# Mutating a nanobody against KaiB

The target is KaiB, a circadian clock protein, and the sequence used here may cover just one domain of it.

Target sequence: MTADALSLRLYVAGDGPNSREAIANLEAIRRDYLAVPCEVEIIDVFETPQRALEEGVLLTPMLVVERAGSREMIVGSLSEPGRVLARIGLGRGAGP

The binder is a nanobody (VHH) of 126 residues. Both chains are numbered sequentially, with no antibody numbering scheme.

Starting binder sequence: QVQLVESGGGLVQAGGSLRLSCAASGRTFIILRMGWFRQAQGKEREFVATIRWSSGSTYYTNSVKGRFTISRDDATNTVYLQMNSLKPEDTAIYYCAALVIDLSPGSPPGADYLYWGQGTQVTVSS

Structure prediction before any mutation:
């Protein structure tokens, strides 16, 4: 991966409505806005809890965004793509 | 706002049985799912079993299928794990976990809370 590679880890908990919504919204963001190489993982706490414990996940869904050594966490169902993209530096102006 | 209290752990000989229980208590919450996890000394926490609260449907990790049974009591917000034919490799701290909708004022919309219990020790001697 290049130094500007984007890593997205979405923590979910089963198939609840918020988790299903977040998965769908992340896929839409990936499809419509992410032109660069991007690692995307969906991690279910009820299948692989250790990873969620290591990242301090107490609310689901939670998107962990990692790029060039920086990390951001976004809680919720990712219903506002523009805000998600701004947080990861892919909106207009490439992040505030 | 939700507390999970496990009980039922202890020392048992191989081939024996234990029943764990975990009661969820607090104000203004709805349980979506509960489950059991375990962590042996020096190992990562791993999934054991889970139950969807509304439907009662269950799912188990392969190593416990046929030996462990998860069940619930909806009236008391309690989940159980019946552990039969116990083996020394089942020795671990067993943690209860719950996914809940927290209806308290100020809860973030679009997210559900994941709570963990403090764990109960199960030791299976050979």
């Amino acid at each position: 991966m290049t130094a500007d590679a984007l890593s997205l880890r979405l923590y979910v908990a089963g198939d609840g409505p918020n988790s299903r919504e977040a998965i769908a919204n992340l896929e839409a963001i990936r499809r419509d806005y992410l032109a660069v190489p991007c690692e995307v993982e969906i991690i279910d706490v009820f299948e692989t809890p250790q990873r969620a414990l290591e990242e301090g996940v107490l609310l689901t869904p939670m998107l962990v965004v990692e790029r060039a050594g920086s990390r951001e966490m976004i809680v919720g169902s990712l219903s506002e793509p523009g805000r998600v993209l701004a947080r990861i530096g892919l909106g207009r102006g490439a992040g505030p | 706002q939700v507390q999970l209290v496990e009980s039922g752990g202890g020392l048992v000989q191989a081939g024996g049985s234990l029943r764990l229980s975990c009661a969820a208590s607090g104000r203004t919450f709805i349980i979506l799912r509960m489950g059991w996890f375990r962590q042996a000394q020096g190992k990562e926490r791993e999934f054991v079993a889970t139950i969807r609260w509304s439907s009662g449907s269950t799912y188990y990790t392969n190593s416990v299928k046929g030996r462990f049974t998860i069940s619930r009591d909806d009236a008391t917000n309690t989940v159980y794990l019946q552990m039969n034919s116990l083996k020394p490799e089942d020795t671990a701290i067993y943690y209860c976990a719950a996914l809940v909708i927290d209806l308290s004022p100020g809860s973030p919309p679009g997210a559900d809370y994941l709570y963990w219990g403090q764990g109960t020790q199960v030791t299976v001697s050979s």

The site consists mostly of target loops: Ala13 to Asp15, Val45 to Glu47, Val57 to Pro61, and Gly76 and Ser77. Helices contribute Asn18, Pro49, Gln50, Leu53 and Glu54, and a strand adds Val75. The binder's framework covers the region around target Phe46 and Pro49, arginines from CDR1 and CDR2 pair with target Asp15, and CDR3 hydrogen-bonds to the target backbone.

Every complex here is a computed model, and every binding outcome is a prediction rather than a measurement. Each round mutates the running best binder.

## Round 1: Ile101→Ala

Ile101 in CDR3 has no stable contact with the target. Predicted outcome: a gain of affinity. Ala101 makes none either, and binder Arg52 now lies near the like-charged target Arg20, so the contacts do not explain the gain. The mutation is carried forward.

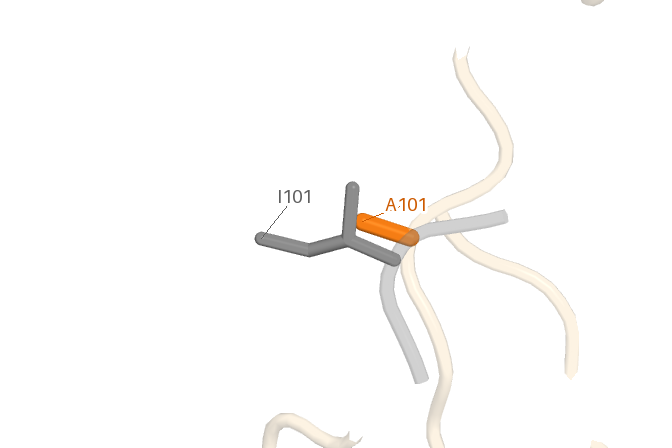
Ile101→Ala, with no target residue near enough to draw; in close-ups the old side chain is gray, the new one orange and target residues blue. Throughout, dashed lines are the polar contacts of just the one model drawn; the discussion ignores those that don't recur across predictions.

## Round 2: Gly35→Ser, Gly110→Ser, Tyr113→Ala

Gly35 in CDR1 grazes target Phe46. In CDR3, Gly110 makes a backbone hydrogen bond with target Ser77, and Tyr113 rests against target Leu59.

Predicted binding is worse than that of the running best, which stays. All three new residues only brush the target. The Ser77 bond disappears, and binder Phe47 leaves target Phe46 and Glu47. Either loss could matter, but no single mutation can be blamed.

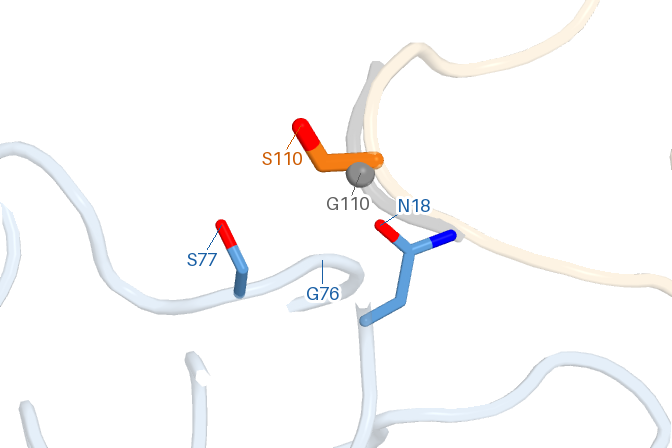
Gly110→Ser with target Asn18, Gly76 and Ser77.

## Round 3: Arg52→Glu, Ala101→Ile, Asp102→Pro

Arg52 in CDR2 forms a salt bridge with target Asp15, while Ala101 and Asp102 in CDR3 have no lasting target contacts.

The predicted binding call is a loss, and the set is dropped. Glu52 puts a negative charge beside Asp15, and positions 101 and 102 still make no contact. Repulsion is a likely cause, though the set also undoes round 1.

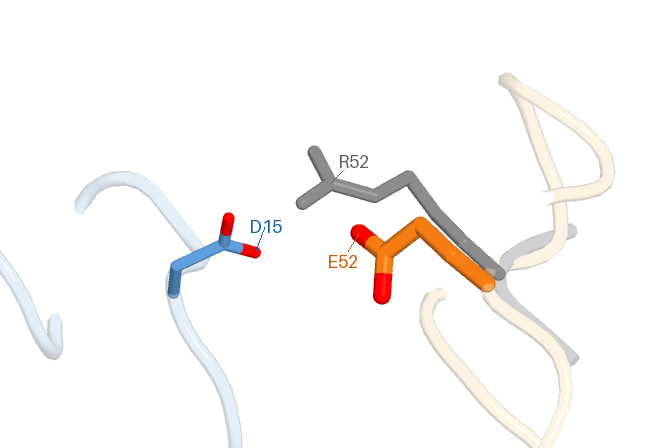
Arg52→Glu with target Asp15.

## Round 4: Leu99→Pro

Leu99 in CDR3 packs against target Ala13 and Phe46. The model expects binding to fall sharply, and the mutation is not kept. No reliable complex emerges. Proline restricts the backbone, which may disturb CDR3 in this particular sequence context.

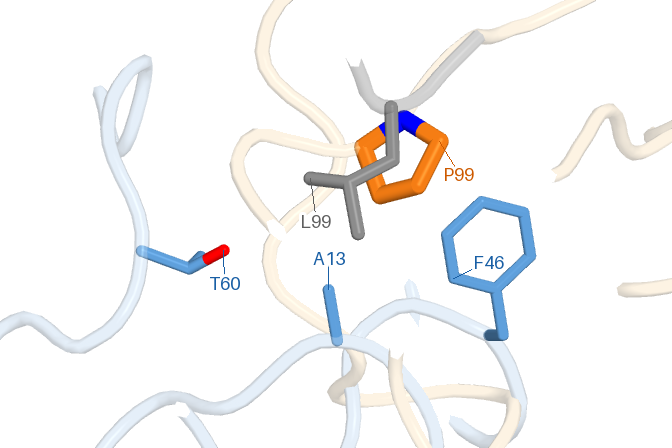
Leu99→Pro overlaid on the earlier pose, with target Ala13, Phe46 and Thr60.

## Round 5: Thr28→Gly

Thr28 in CDR1 does not engage the target. Predicted outcome: essentially no change in affinity. Gly28 is likewise out of contact, and although binder Arg52 is no longer close to target Arg20, no benefit shows. The running best stays.

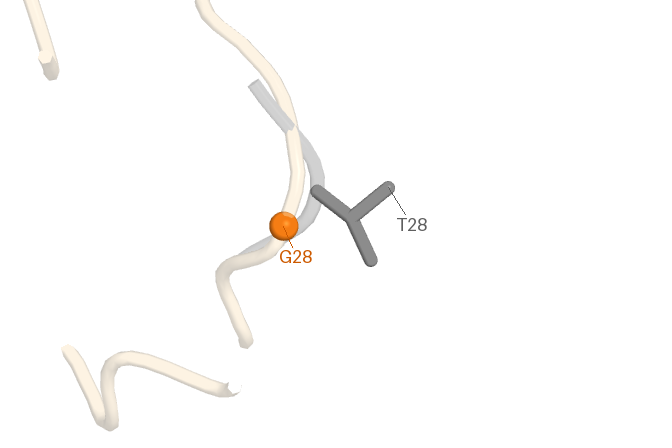
Thr28→Gly, with no target residue near enough to draw.

## Round 6: Asp112→Ser

Asp112 in CDR3 hydrogen-bonds to target Asn18 and, backbone to backbone, to target Thr60.

Predicted binding is far worse than that of the running best. The variant has no dependable pose and is dropped. Serine is shorter and uncharged, so it may fail to hold Asn18 and steady this part of the loop.

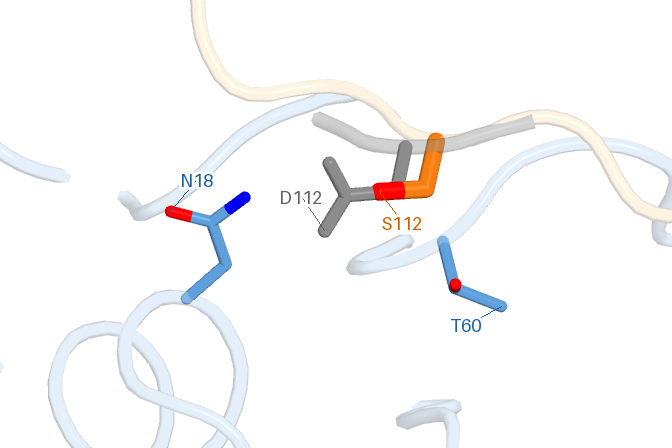
Asp112→Ser with target Asn18 and Thr60.

## Round 7: Tyr113→Ser

Tyr113 lies against target Leu59. The predicted binding call is a gain, and this variant becomes the running best.

Ser113 only grazes target Leu58 and Leu59, so the ring's packing appears dispensable. Binder Arg52 also parts from target Arg20, but that brought no gain in round 5. The contacts leave the improvement unexplained.

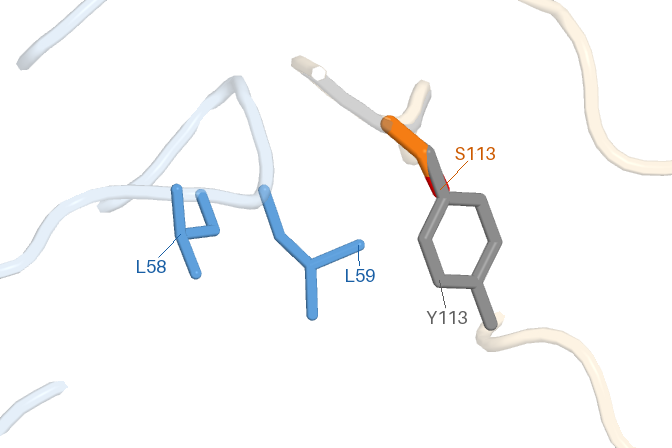
Tyr113→Ser with target Leu58 and Leu59.

## Round 8: Arg33→Val, Gly110→Leu, Leu114→Trp

Arg33 in CDR1 forms a salt bridge with target Asp15 and leans on target Phe46. Gly110 bonds to target Ser77. Leu114 in CDR3 packs against target Val45, Phe46 and Leu58, with a backbone hydrogen bond to Leu58.

The model expects binding to fall steeply, and the set is discarded. Val33 keeps only the Phe46 contact, Leu110 loses the Ser77 bond, and Trp114 touches Val45 and Leu58 without the backbone bond. The pose shifts, taking binder Phe37 and Phe47 off target Phe46. Losing several polar anchors together plausibly lets the binder slide.

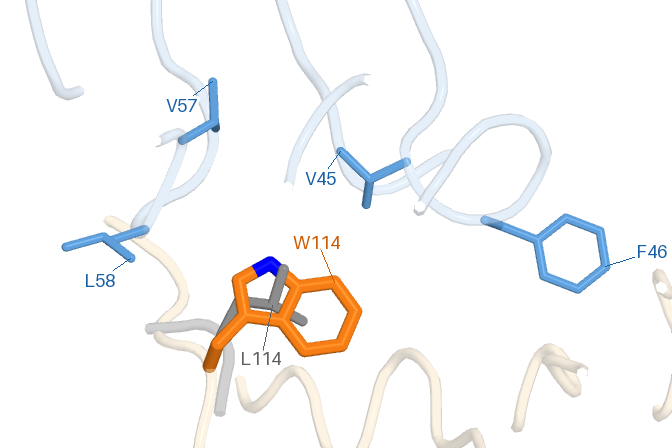
Leu114→Trp with target Val45, Phe46, Val57 and Leu58.

## Round 9: Gly110→Ala

Gly110 makes its backbone bond with target Ser77. Predicted outcome: a loss of affinity, so glycine stays. Ala110 brushes target Asn18, Pro61, Gly76 and Ser77 but lacks the bond, as serine and leucine did. That missing bond is the likely cost.

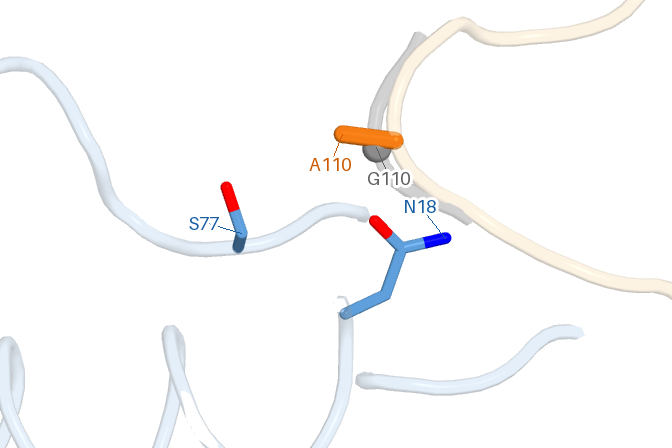
Gly110→Ala with target Asn18 and Ser77.

## Round 10: Arg33→Phe, Pro108→Ile, Gly110→Pro

Arg33 contacts target Asp15 and Phe46, Pro108 in CDR3 sits against target Val75, and Gly110 bonds to target Ser77.

Predicted binding is much worse than that of the running best, which stays. The model finds no convincing pose. Phenylalanine cannot form a salt bridge and proline has no backbone NH to donate, but the mutations' effects cannot be separated.

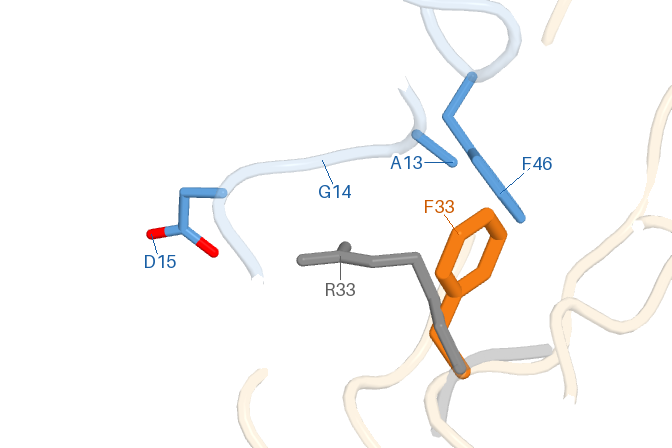
Arg33→Phe overlaid on the earlier pose, with target Ala13, Gly14, Asp15 and Phe46.

## Round 11: Arg33→Trp, Asp112→Ser, Ser113→Met

Arg33 pairs with target Asp15 and touches target Phe46, Asp112 bonds to target Asn18 and Thr60, and Ser113 skims target Leu58 and Leu59.

The predicted binding call is a large loss, with no trustworthy pose, and the set is dropped. Asp112→Ser did this alone in round 6, so little can be learned about the other two.

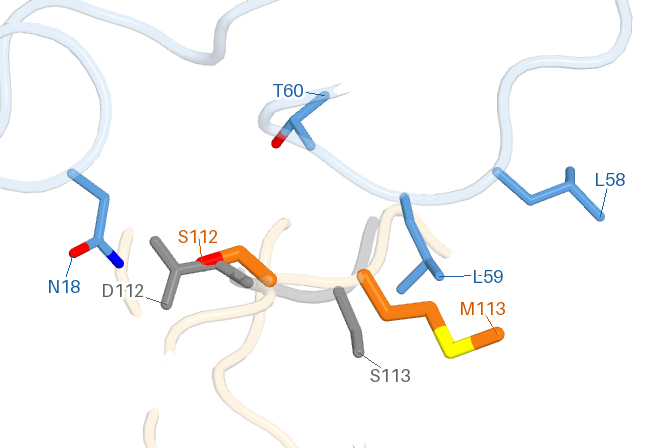
Asp112→Ser and Ser113→Met with target Asn18, Leu58, Leu59 and Thr60.

## Round 12: Leu114→Asp

Leu114 nestles against target Val45, Phe46 and Leu58 and bonds to the Leu58 backbone. The model expects binding to fall sharply and cannot place the binder reliably. Burying a charge among these nonpolar side chains is probably costly. Leucine stays.

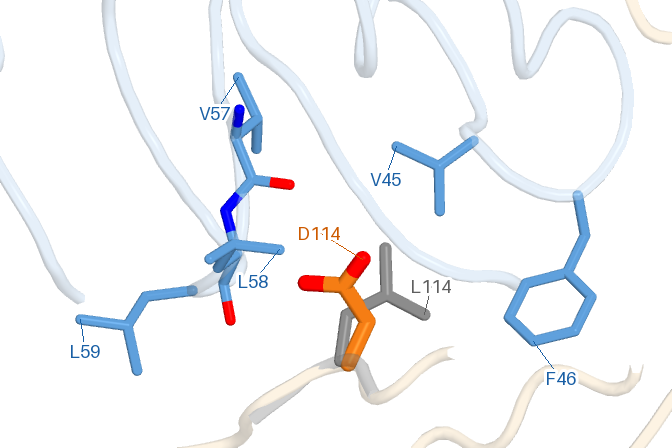
Leu114→Asp overlaid on the earlier pose, with target Val45, Phe46, Val57, Leu58 and Leu59.

## Round 13: Thr28→Gly, Leu99→Pro, Gly106→Asp

Thr28 in CDR1 and Gly106 in CDR3 have no stable target contacts, while Leu99 packs against target Ala13 and Phe46. Predicted outcome: a gain of affinity. All three mutations are carried forward.

Pro99 keeps both of leucine's contacts, and Gly28 and Asp106 make none. Binder Arg33 adds a contact with target Gly14, and binder Phe37 and Trp116 reach target Val45. Meanwhile binder Pro108 leaves target Val75, and binder Leu114 leaves target Phe46.

This repacking may underlie the gain, but no one mutation earns the credit. Pro99 fared very poorly in round 4, so its effect seems to depend on context, which now includes Gly28, Asp106 and Ser113.

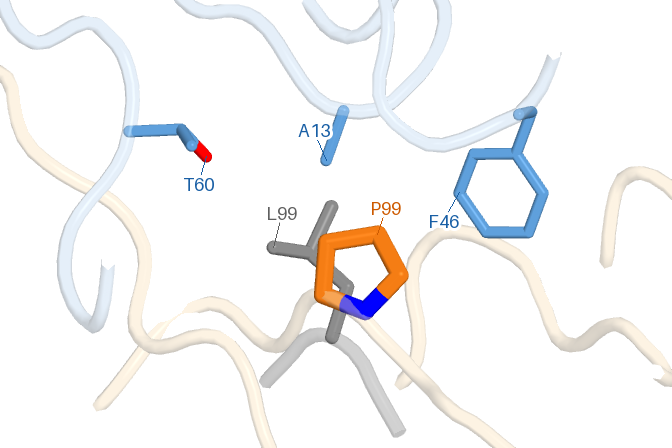
Leu99→Pro with target Ala13, Phe46 and Thr60.

## Round 14: Thr50→Ile, Pro99→Thr, Leu114→Gly

Thr50 in CDR2 touches target Phe46, Pro99 touches target Ala13 and Phe46, and Leu114 sits against target Val45 and Leu58.

Predicted binding is far worse than that of the running best. No credible pose forms, and the set is dropped. Glycine would leave leucine's nonpolar niche empty, though the other mutations may contribute.

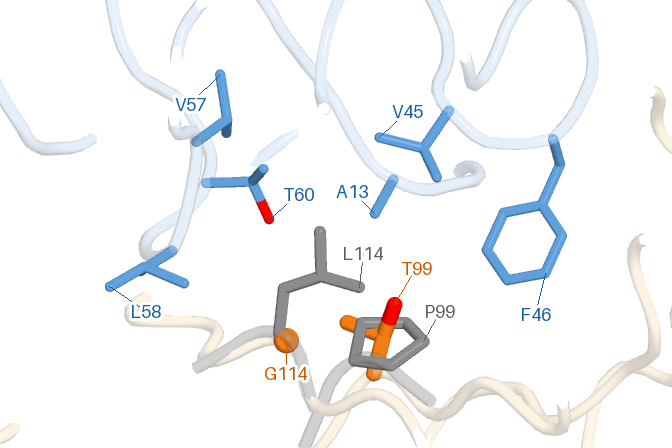
Leu114→Gly and Pro99→Thr overlaid on the earlier pose, with target Ala13, Val45, Phe46, Val57, Leu58 and Thr60.

## Round 15: Arg52→Tyr

Arg52 forms its salt bridge with target Asp15. The predicted binding call is a loss, so arginine stays. Tyr52 packs against Asp15 and hydrogen-bonds to it, but binder Arg33 loses its own salt bridge there. A neutral hydrogen bond seems a poor substitute for the charge pairing.

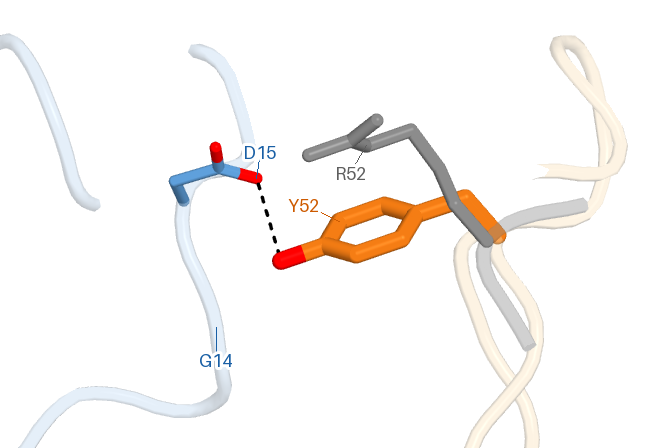
Arg52→Tyr with target Gly14 and Asp15.

## Round 16: Leu114→Trp

Leu114 contacts target Val45 and Leu58 and bonds to the Leu58 backbone. The model expects binding to fall steeply, and the mutation is not kept.

Trp114 retains these interactions, reaches target Ala13 and Phe46, and hydrogen-bonds to target Thr60. However, binder Phe37 and Trp116 lose target Val45, and binder Arg33 loses target Gly14. The large ring probably makes its extra contacts at its neighbors' expense.

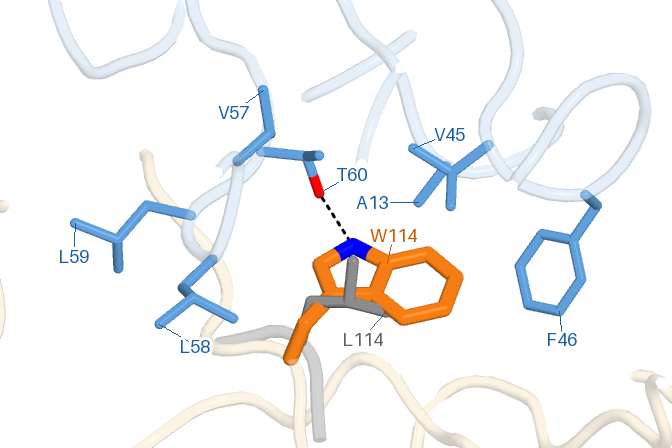
Leu114→Trp with target Ala13, Val45, Phe46, Val57, Leu58, Leu59 and Thr60.

## Round 17: Thr50→Glu, Ala111→Ile, Leu114→Ile

Thr50 touches target Phe46, and Leu114 touches target Val45 and Leu58. Ala111 in CDR3 skims target Asn18, Thr60, Pro61, Val75 and Gly76. Predicted outcome: a large loss of affinity. The set is discarded.

Glu50 still meets Phe46, and Ile111 packs against target Leu59 and Val75. Ile114 keeps the Leu58 packing and backbone bond but trades Val45 for Thr60. Binder Phe37 and Trp116 also lose Val45, and binder Gly110 loses its bond to target Ser77. The branched side chains may displace CDR3, though neither is tested alone.

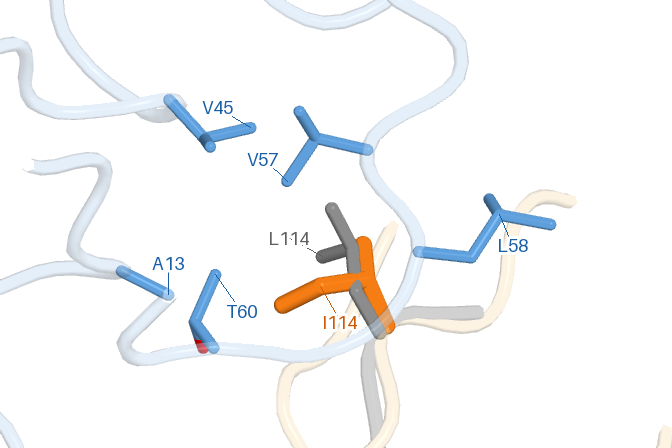
Leu114→Ile with target Ala13, Val45, Val57, Leu58 and Thr60.

## Round 18: Pro109→His

Pro109 in CDR3 just grazes target Gly76. Predicted binding is on par with that of the running best, which stays. His109 brushes target Gly76 and Ser79, while binder Arg33 loses target Gly14. The position appears too peripheral for this swap to matter.

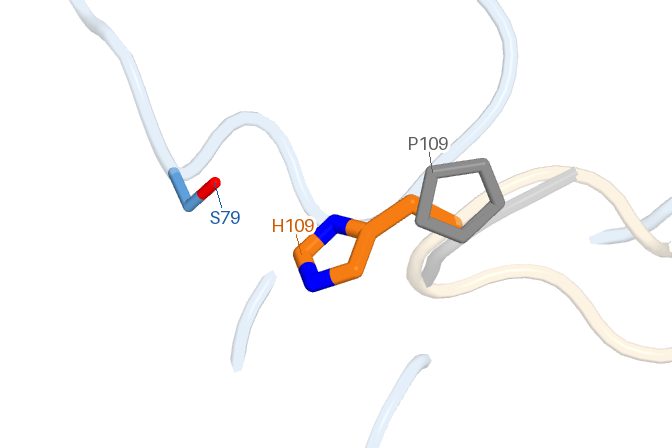
Pro109→His with target Ser79.

## Round 19: Gly110→His

Gly110 bonds to the backbone of target Ser77. The predicted binding call is about no change, and the running best stays. His110 preserves the bond and also packs against Ser77. Alanine, serine and leucine all lost that bond, which suggests that keeping it matters more than side-chain size.

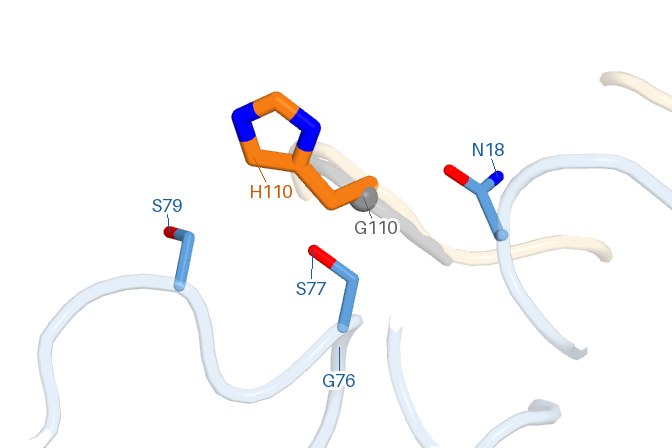
Gly110→His with target Asn18, Gly76, Ser77 and Ser79.

## The overall best design

The best design comes from round 13 and carries Thr28→Gly, Leu99→Pro, Ile101→Ala, Gly106→Asp and Tyr113→Ser. It is predicted to bind far better than the starting nanobody, with a confidently modeled interface.

Final binder sequence: QVQLVESGGGLVQAGGSLRLSCAASGRGFIILRMGWFRQAQGKEREFVATIRWSSGSTYYTNSVKGRFTISRDDATNTVYLQMNSLKPEDTAIYYCAAPVADLSPDSPPGADSLYWGQGTQVTVSS

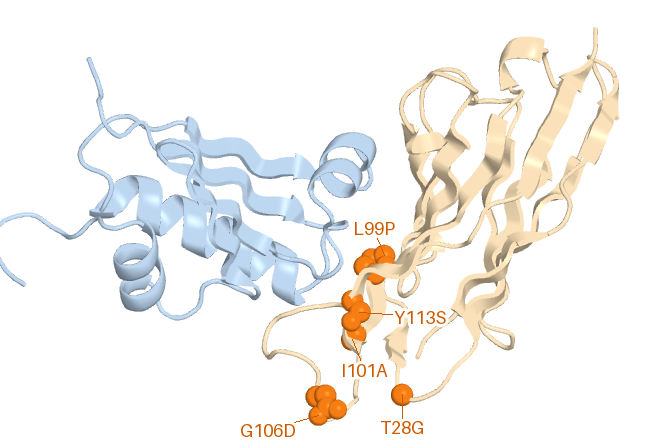
The final complex, with the target pale blue, the binder pale orange and side chains that differ from the start as orange spheres.

## What KaiB wants from a binder

The predictions favor nonpolar cover for target Val45, Phe46, Pro49, Leu53 and Leu58. Binder Phe37, Phe47 and Trp116 supply much of it, though none is mutated here. Binder position 114 does best as leucine, with both aspartate and tryptophan strongly disfavored. Position 99 packs against target Ala13 and Phe46 as leucine or, in a suitable context, proline.

At target Asp15, the predictions favor positive charge from binder Arg52 and probably Arg33, which is only replaced in combinations. Along CDR3, they favor Asp112 facing target Asn18, and intact backbone bonds from binder positions 110, 112 and 114 to target Ser77, Thr60 and Leu58. Glycine or histidine serves at 110, and the smaller alanine at 101 and serine at 113 are preferred to the starting residues.

The changes the predictions advise against are charge in the nonpolar patch, loss of the salt bridges to target Asp15, substitutions that break the backbone bonds, and bulk that gains contacts by displacing its neighbors.